# Antibody Fv variants against a Vibrionaceae porin

The target is a porin from Vibrionaceae, or possibly one domain of it: MRIEFNIFKSNTQWGVTTHQMNSDILLRNVLTKGKVSDLNLQFSYDEHTSKGTIANSSNQIIGDFLVSF

Our starting antibody Fv, with its heavy chain (HC) and light chain (LC) each numbered sequentially, is: VH: QVQLVQSGAEVKKPGASVKVSCKGSGYGSTIVFIHWVRQAPGQRLEWIGEILPAKSKTYYNQKFKGRVTLTVDISASTAYMELSSLRSEDTAVYYCARSDLSDISLNVFDVWGQGTLVTVSS VL: DVVMTQSPLSLPVTPGEPASISCRSSQSLRNGNVKEDLNWYLQKPGQSPQLLIYGVSNRASGVPDRFSGSGSGTDFTLKISRVEAEDVGVYYCMQADHDPITFGQGTKVEIK

The two are predicted to dock like this:
Amino acid sequence: MRIEFNIFKSNTQWGVTTHQMNSDILLRNVLTKGKVSDLNLQFSYDEHTSKGTIANSSNQIIGDFLVSF
Amino acid sequence: QVQLVQSGAEVKKPGASVKVSCKGSGYGSTIVFIHWVRQAPGQRLEWIGEILPAKSKTYYNQKFKGRVTLTVDISASTAYMELSSLRSEDTAVYYCARSDLSDISLNVFDVWGQGTLVTVSS
Amino acid sequence: DVVMTQSPLSLPVTPGEPASISCRSSQSLRNGNVKEDLNWYLQKPGQSPQLLIYGVSNRASGVPDRFSGSGSGTDFTLKISRVEAEDVGVYYCMQADHDPITFGQGTKVEIK
């Protein structure tokens, strides 16, 4: 599967090809590529639209992601 | 200035397990990944996996999944790699390496341990 | 897995002369608007690897400006403008844009 990420404040966009999607892989990607230093990120995913959101520890939406197969 | 100090060389028989330690600093309070890489004689470097010590989250190279376990002891500032069901082709120097994301937001191994030779022989 | 292919595998050089090492990936490392995660390491004789270049072209702290990196997509190059005796060792490229992280075979640089 392919996951495409977007971090709003830094205007950072990237993708990863992976065998699995879970909060560990999402966190790894945002910490390594997203220029975000918040260990307590929260992820939500809507399987209907294949879209998700990324919130910081203050519950602010800082980015989104799109899953494609 | 920052150092990763690994445990000493090991000699093991096939079928045994080995646990290599990697002592560093800042594991609990910084966004630091500890990676494990090996180099068999005459072979290229091979990535084994990573651990995020602050959250104890791990990600493994699928080649080693099921045989490798990465753990961390935050109070001792020490990361561990345990490899089970050893075979002769597991003979290699095993390195730990650090990626400190507070400085560089990439998978960059900016500090390496001195390496630990693991020899597997019958 | 992404295969990283280095050329040449052995590079004898005369001190003061330039050196160039090629690294080619089996898949594109282009990745949105984030710099390709292509890094170079030097393993000096009897030592562990040390970071030279990260993100294709950025020198790590303390690395002399005689080292430079360039490239994009599938083709990357490490250049040493004037080789010094302390530059001998094995140079590796590494990609971290695709899982798993993979390394090139290494290029042994030695004084002839």

All the structures and binding effects that follow are predicted by computation, and none has been measured in a laboratory.

1. Introducing HC I31→Y is predicted to lower binding to the target. In CDR-H1, the isoleucine rests against target L31, S37 and L39. Tyrosine keeps the L39 contact and hydrogen-bonds to the S37 backbone, but gives up L31. A compact aliphatic side chain may suit this leucine-lined patch better than a large ring. The starting design remains our parent sequence, the best so far and the one we build on.

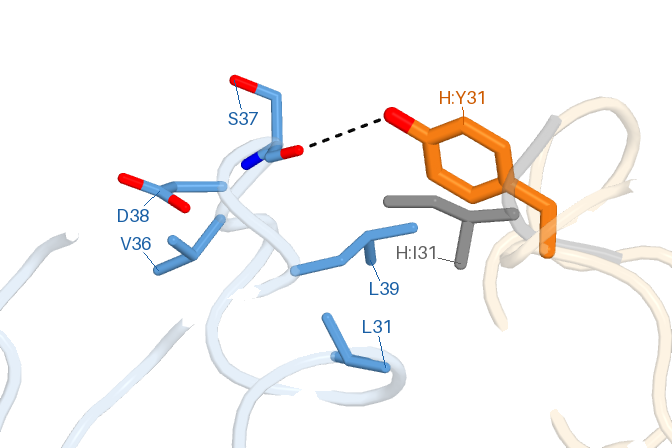
HC I31→Y beside target L31, S37 and L39, with the old side chain gray, the new one orange and target residues blue. The close-ups each come from a single predicted structure, whose polar contacts are dashed; the text goes by what most predictions agree on, which may be fewer bonds.

2. Relative to the parent sequence, HC S56→G + HC N107→H makes the modelled interaction neither stronger nor weaker. Position 56 in CDR-H2 has no lasting contact as either residue. In CDR-H3, histidine leans on target T32 just as asparagine does, so the interface sees little change. We keep neither substitution.

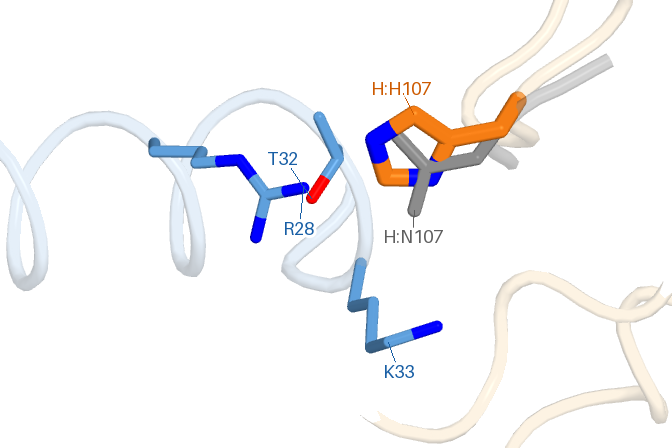
HC N107→H with target R28, T32 and K33.

3. HC K55→L makes predicted binding essentially no different. This CDR-H2 lysine lies against target L39 and hydrogen-bonds to N40. Leucine preserves the nonpolar contact but cannot make the bond, which suggests that the bond adds little here. The parent sequence stays.

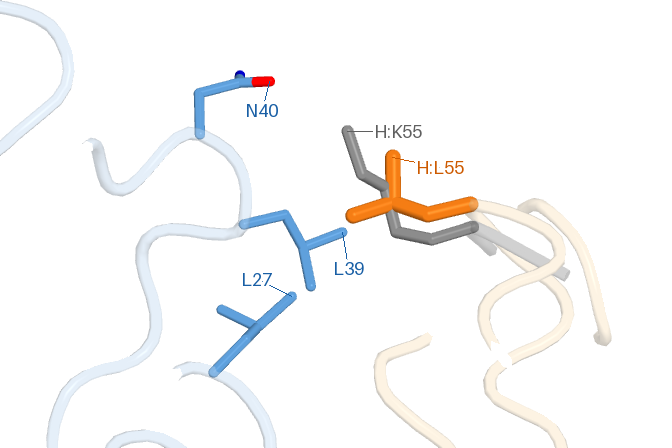
HC K55→L with target L27, L39 and N40.

4. With HC S105→V, the computed interaction is undisturbed. Serine in CDR-H3 sits against target K35, while valine only grazes T32 and K35. The added nonpolar surface apparently finds little to cover, and we retain serine.

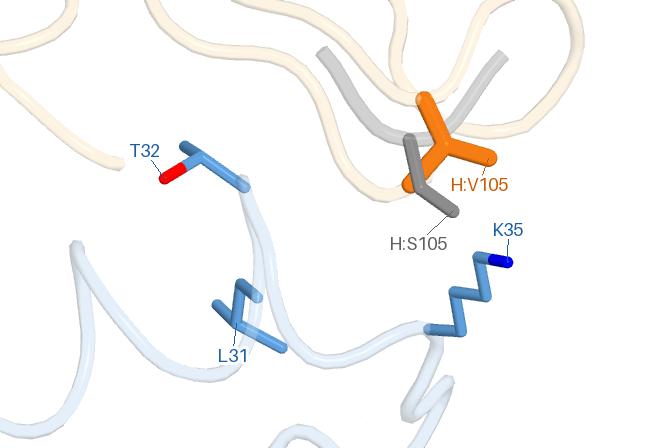
HC S105→V near target L31, T32 and K35.

5. For the LC G32→F variant, we expect the interface to bind no differently. Glycine in CDR-L1 hardly reaches target Q13 and W14, whereas phenylalanine meets both, along with E4. The contacts do not explain why this extra packing brings no benefit. We stay with glycine.

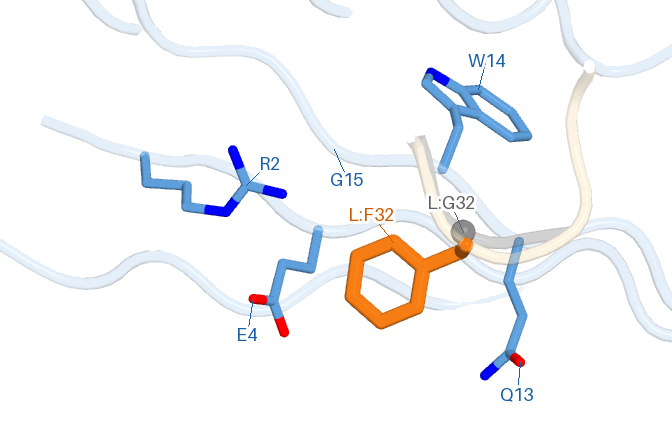
LC G32→F with target E4, Q13 and W14.

6. According to the structural model, LC V34→T leaves binding unaffected. This CDR-L1 valine rests on W14 in a target strand. Threonine makes only glancing contact with target T12, Q13, W14 and K33, but its similar size and branching may be enough to fill the same place. Valine stays.

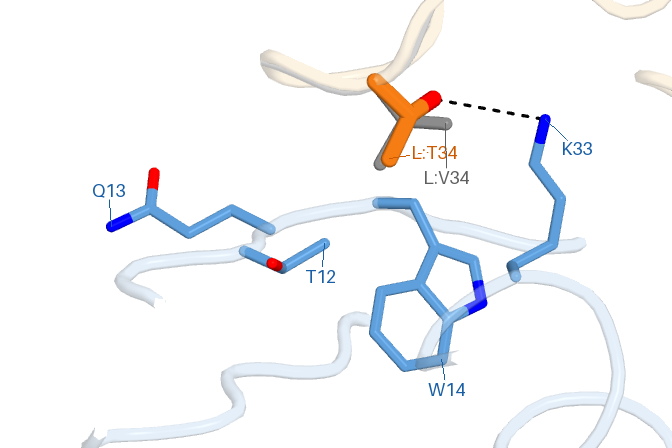
LC V34→T among target T12, Q13, W14 and K33.

7. Introducing LC I101→L is predicted to leave binding intact. Both isomers merely brush target R28 from CDR-L3, so moving a methyl branch probably matters little. The parent sequence is unchanged.

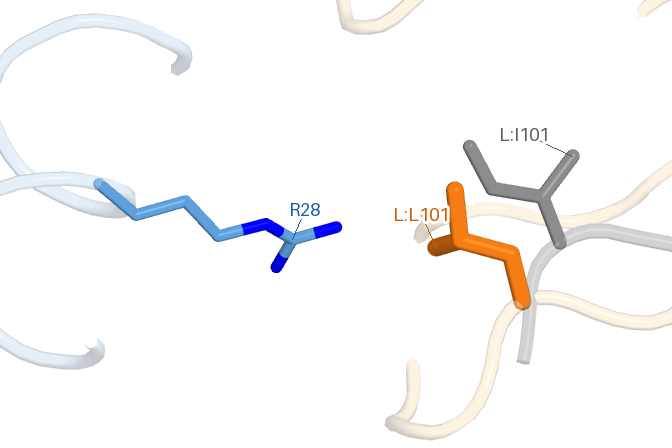
LC I101→L near target R28.

8. Relative to the parent sequence, LC V34→F makes the predicted interaction much weaker. Valine lies against target W14, but with phenylalanine the complex cannot be placed reliably, so we have no new contacts to read. Since threonine is tolerated, the ring may simply be too bulky. We set this design aside.

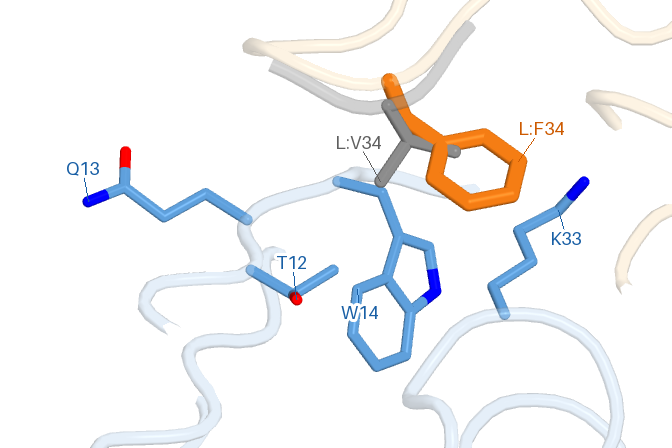
LC V34→F with target T12, Q13, W14 and K33.

9. For the LC V34→E + LC D97→S variant, the modelled interface binds far worse. Glutamate leaves target W14, meeting T12 and forming a salt bridge with K35. In CDR-L3, serine trades the aspartate's salt bridge to target K33 for a backbone hydrogen bond. Losing nonpolar contact with the tryptophan is a plausible cost, although this design alone cannot separate the two substitutions. We drop the pair.

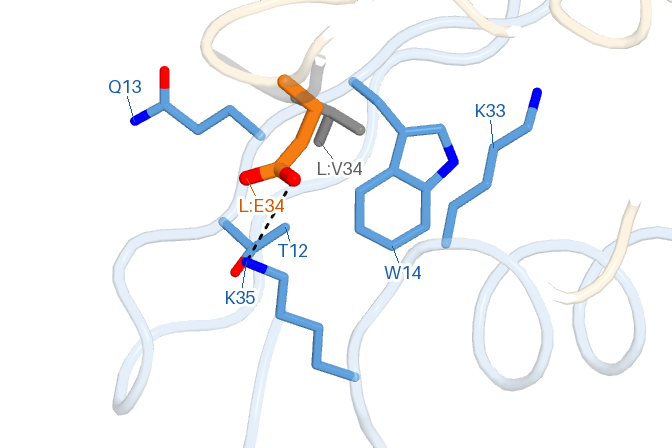
LC V34→E with target T12, W14, K33 and K35.

10. With HC F33→E + HC Y59→H, the computed interaction is severely undermined. In the parent sequence, both rings lie on the target helix: HC F33 in CDR-H1 covers R28, L31 and T32, and HC Y59 in CDR-H2 covers I25 and R28. The variant yields no trustworthy arrangement of the complex. We can suspect lost aromatic packing, but cannot blame either substitution alone, and we keep both original residues.

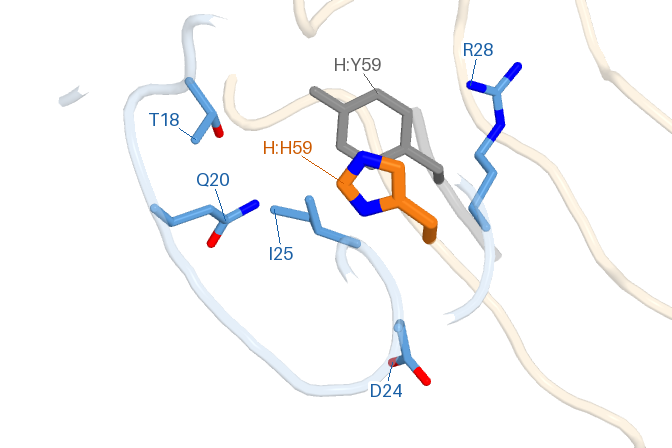
HC Y59→H near target D24, I25 and R28.

11. HC K57→S makes predicted binding stronger. The CDR-H2 lysine stretches along target D24 and L27 and forms a salt bridge with D24. Serine instead hydrogen-bonds to that aspartate. An exposed salt bridge can repay little of the cost of ordering and desolvating a lysine, so a short polar group may be the more economical partner. This design becomes the parent sequence.

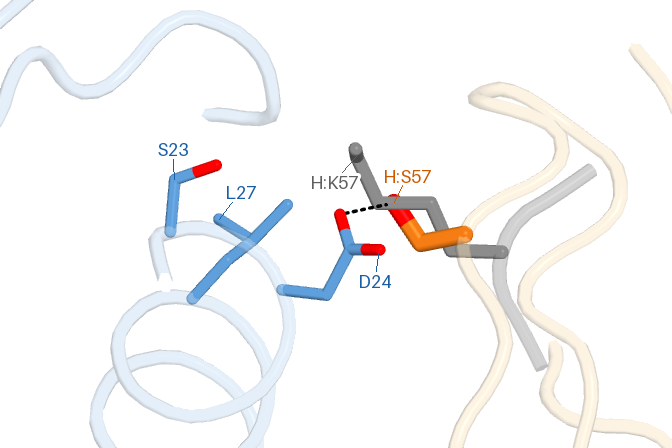
HC K57→S with target S23, D24 and L27.

12. According to the structural model, LC D97→S increases binding. Aspartate forms a salt bridge with target K33, while serine scarcely reaches it, and HC K55 shifts from target L39 and N40 to L27. These contacts do not readily explain the gain, though removing a carboxylate may lower the cost of shedding water. We carry the substitution forward. It also points to LC V34→E as the likelier liability in design 9, albeit on a different parent sequence.

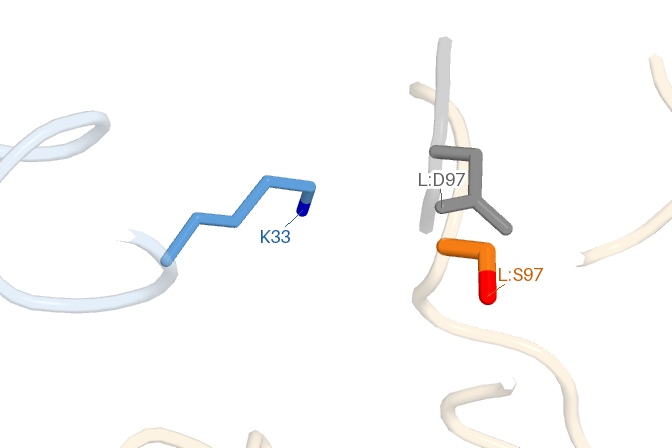
LC D97→S beside target K33.

13. Introducing HC L101→S + LC D37→E is predicted to raise binding. In CDR-H3, serine gives up the leucine's contacts with target L31 and T32, while HC L106 picks up contact with L31. In CDR-L1, D37 has no stable partner in the current parent sequence, but glutamate, one methylene longer, forms a salt bridge with target K33. The benefit could come from that reach, from repacking against the helix, or from both. The pair joins the parent sequence.

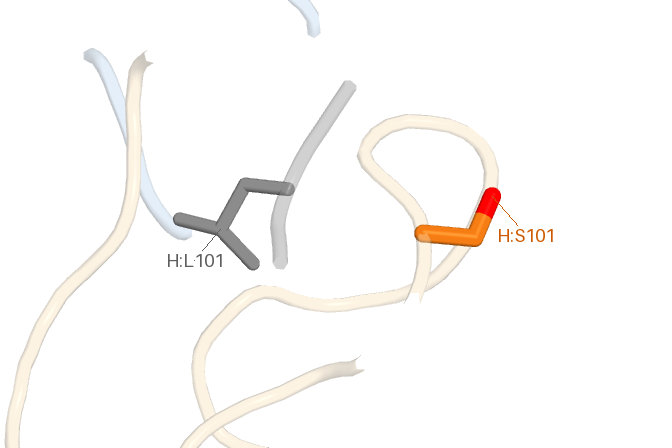
HC L101→S, with the old binder laid onto the new pose and no target residue close enough to be drawn.

14. Relative to the parent sequence, HC S57→T + LC V34→I makes the modelled interaction neither stronger nor weaker. Threonine stays against target D24 but loses the hydrogen bond. Isoleucine keeps target W14 and adds T12 and K33. These conservative substitutions may each be neutral or may offset one another, and we adopt neither.

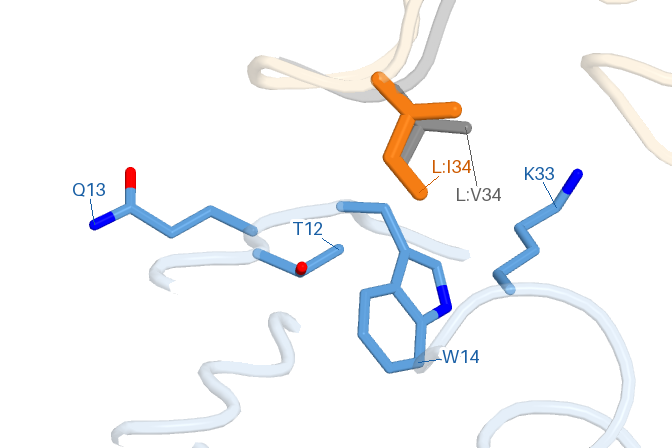
LC V34→I among target T12, Q13, W14 and K33.

15. For the HC I31→Y + LC G32→R variant, we expect the interface to bind far worse. Tyrosine hydrogen-bonds to the backbone of target S37 and D38 but loses L39, and HC L52 loses both L27 and L39. Arginine, where glycine has little contact, pairs with target E4 and lies along Q13 and W14. The new polar bonds apparently fail to repay the lost hydrophobic packing. Design 1 makes tyrosine a suspect, though arginine may contribute. We keep neither.

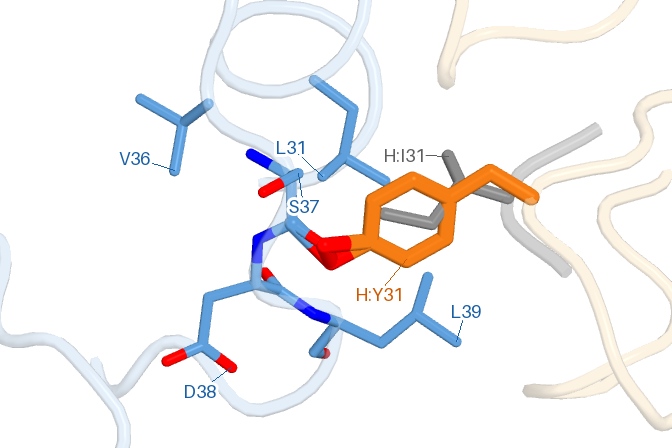
HC I31→Y with target L31, S37, D38 and L39.

16. With LC S97→T, the computed interaction is undisturbed. In this parent sequence, serine makes a backbone hydrogen bond with target K33, which threonine only skims. Either small, neutral side chain seems acceptable here, and serine stays.

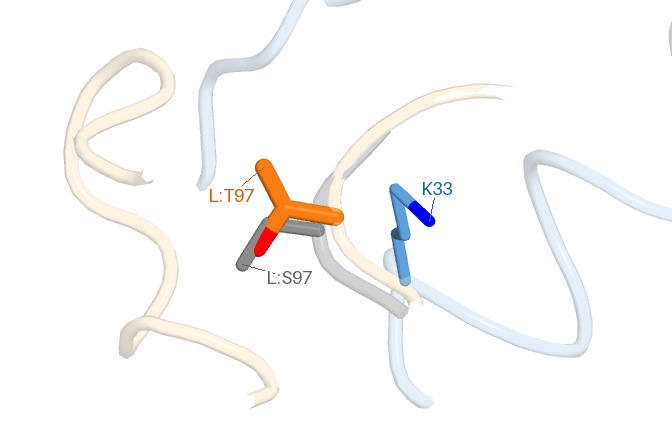
LC S97→T beside target K33.

17. LC N31→E makes predicted binding weaker. This CDR-L1 asparagine rests on target W14 and hydrogen-bonds to the G15 backbone. Glutamate touches both and gains a salt bridge with target R2, but the backbone bond disappears. An amide can donate a hydrogen bond where a carboxylate cannot, which may matter along this strand. We retain asparagine.

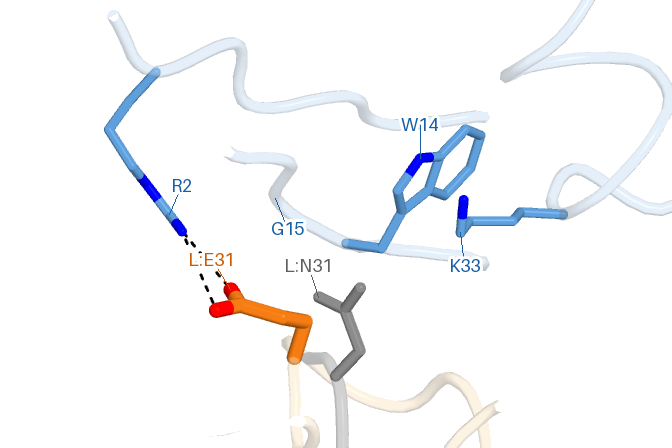
LC N31→E with target R2, W14 and G15.

18. According to the structural model, HC N107→L + LC G32→R decreases binding. Asparagine sits against target T32, whereas leucine only brushes R28 and T32, and the neighbouring HC L106 loses target L31 and T32. Arginine again pairs with target E4 and meets Q13 and W14. A looser CDR-H3 could explain the decline, but neither substitution is tested alone. The parent sequence stands.

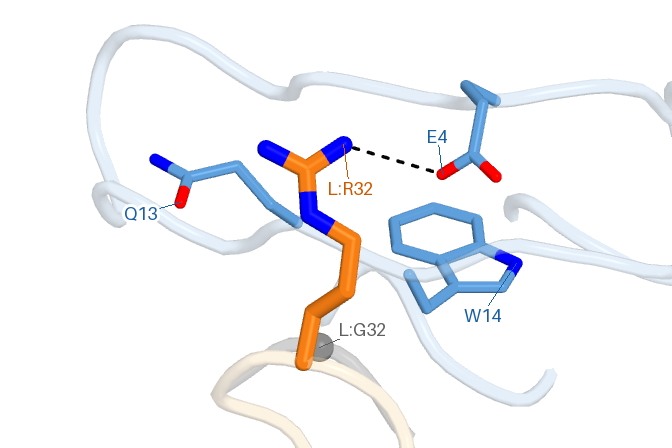
LC G32→R with target E4, Q13 and W14.

Our best overall is design 13, which carries HC K57→S + HC L101→S + LC D37→E + LC D97→S. It is predicted to bind far better than the start, with a confidently modelled interface. Its sequence is: VH: QVQLVQSGAEVKKPGASVKVSCKGSGYGSTIVFIHWVRQAPGQRLEWIGEILPAKSSTYYNQKFKGRVTLTVDISASTAYMELSSLRSEDTAVYYCARSDSSDISLNVFDVWGQGTLVTVSS VL: DVVMTQSPLSLPVTPGEPASISCRSSQSLRNGNVKEELNWYLQKPGQSPQLLIYGVSNRASGVPDRFSGSGSGTDFTLKISRVEAEDVGVYYCMQASHDPITFGQGTKVEIK

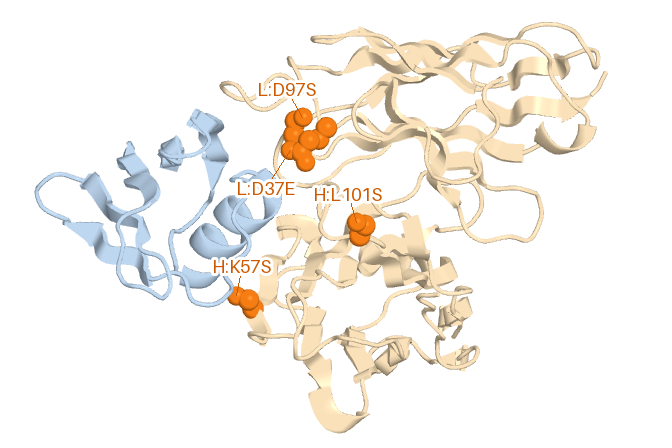
The whole final complex, with the target pale blue, the binder pale orange and the side chains that differ from the start as orange spheres.

So what does this target want from a binder? Over the target helix and nearby L39, the predictions favor nonpolar coverage, with aromatic rings at HC 33 and 59 and aliphatic side chains at HC 31, 52 and 106. Along the target strand, they favor asparagines at LC 31 and 33 that bond to the backbone, and a modest, branched residue at LC 34 beside target W14.

Charge is favored selectively. Target R28 pairs with HC E50 and LC D99, although no substitution tests those positions. Target K33 is served by glutamate at LC 37, introduced together with serine at HC 101, and by a small neutral residue at LC 97. For target D24, serine at HC 57 is preferred to lysine.

The predictions disfavor tyrosine at HC 31, glutamate at LC 31, phenylalanine and probably glutamate at LC 34, and replacing HC F33 and Y59 together with more polar residues. Leucine at HC 107 and arginine at LC 32 are suspect, but are seen only in combinations. Above all, an added salt bridge does not ensure better predicted binding, especially when existing packing or a backbone hydrogen bond is lost along the way.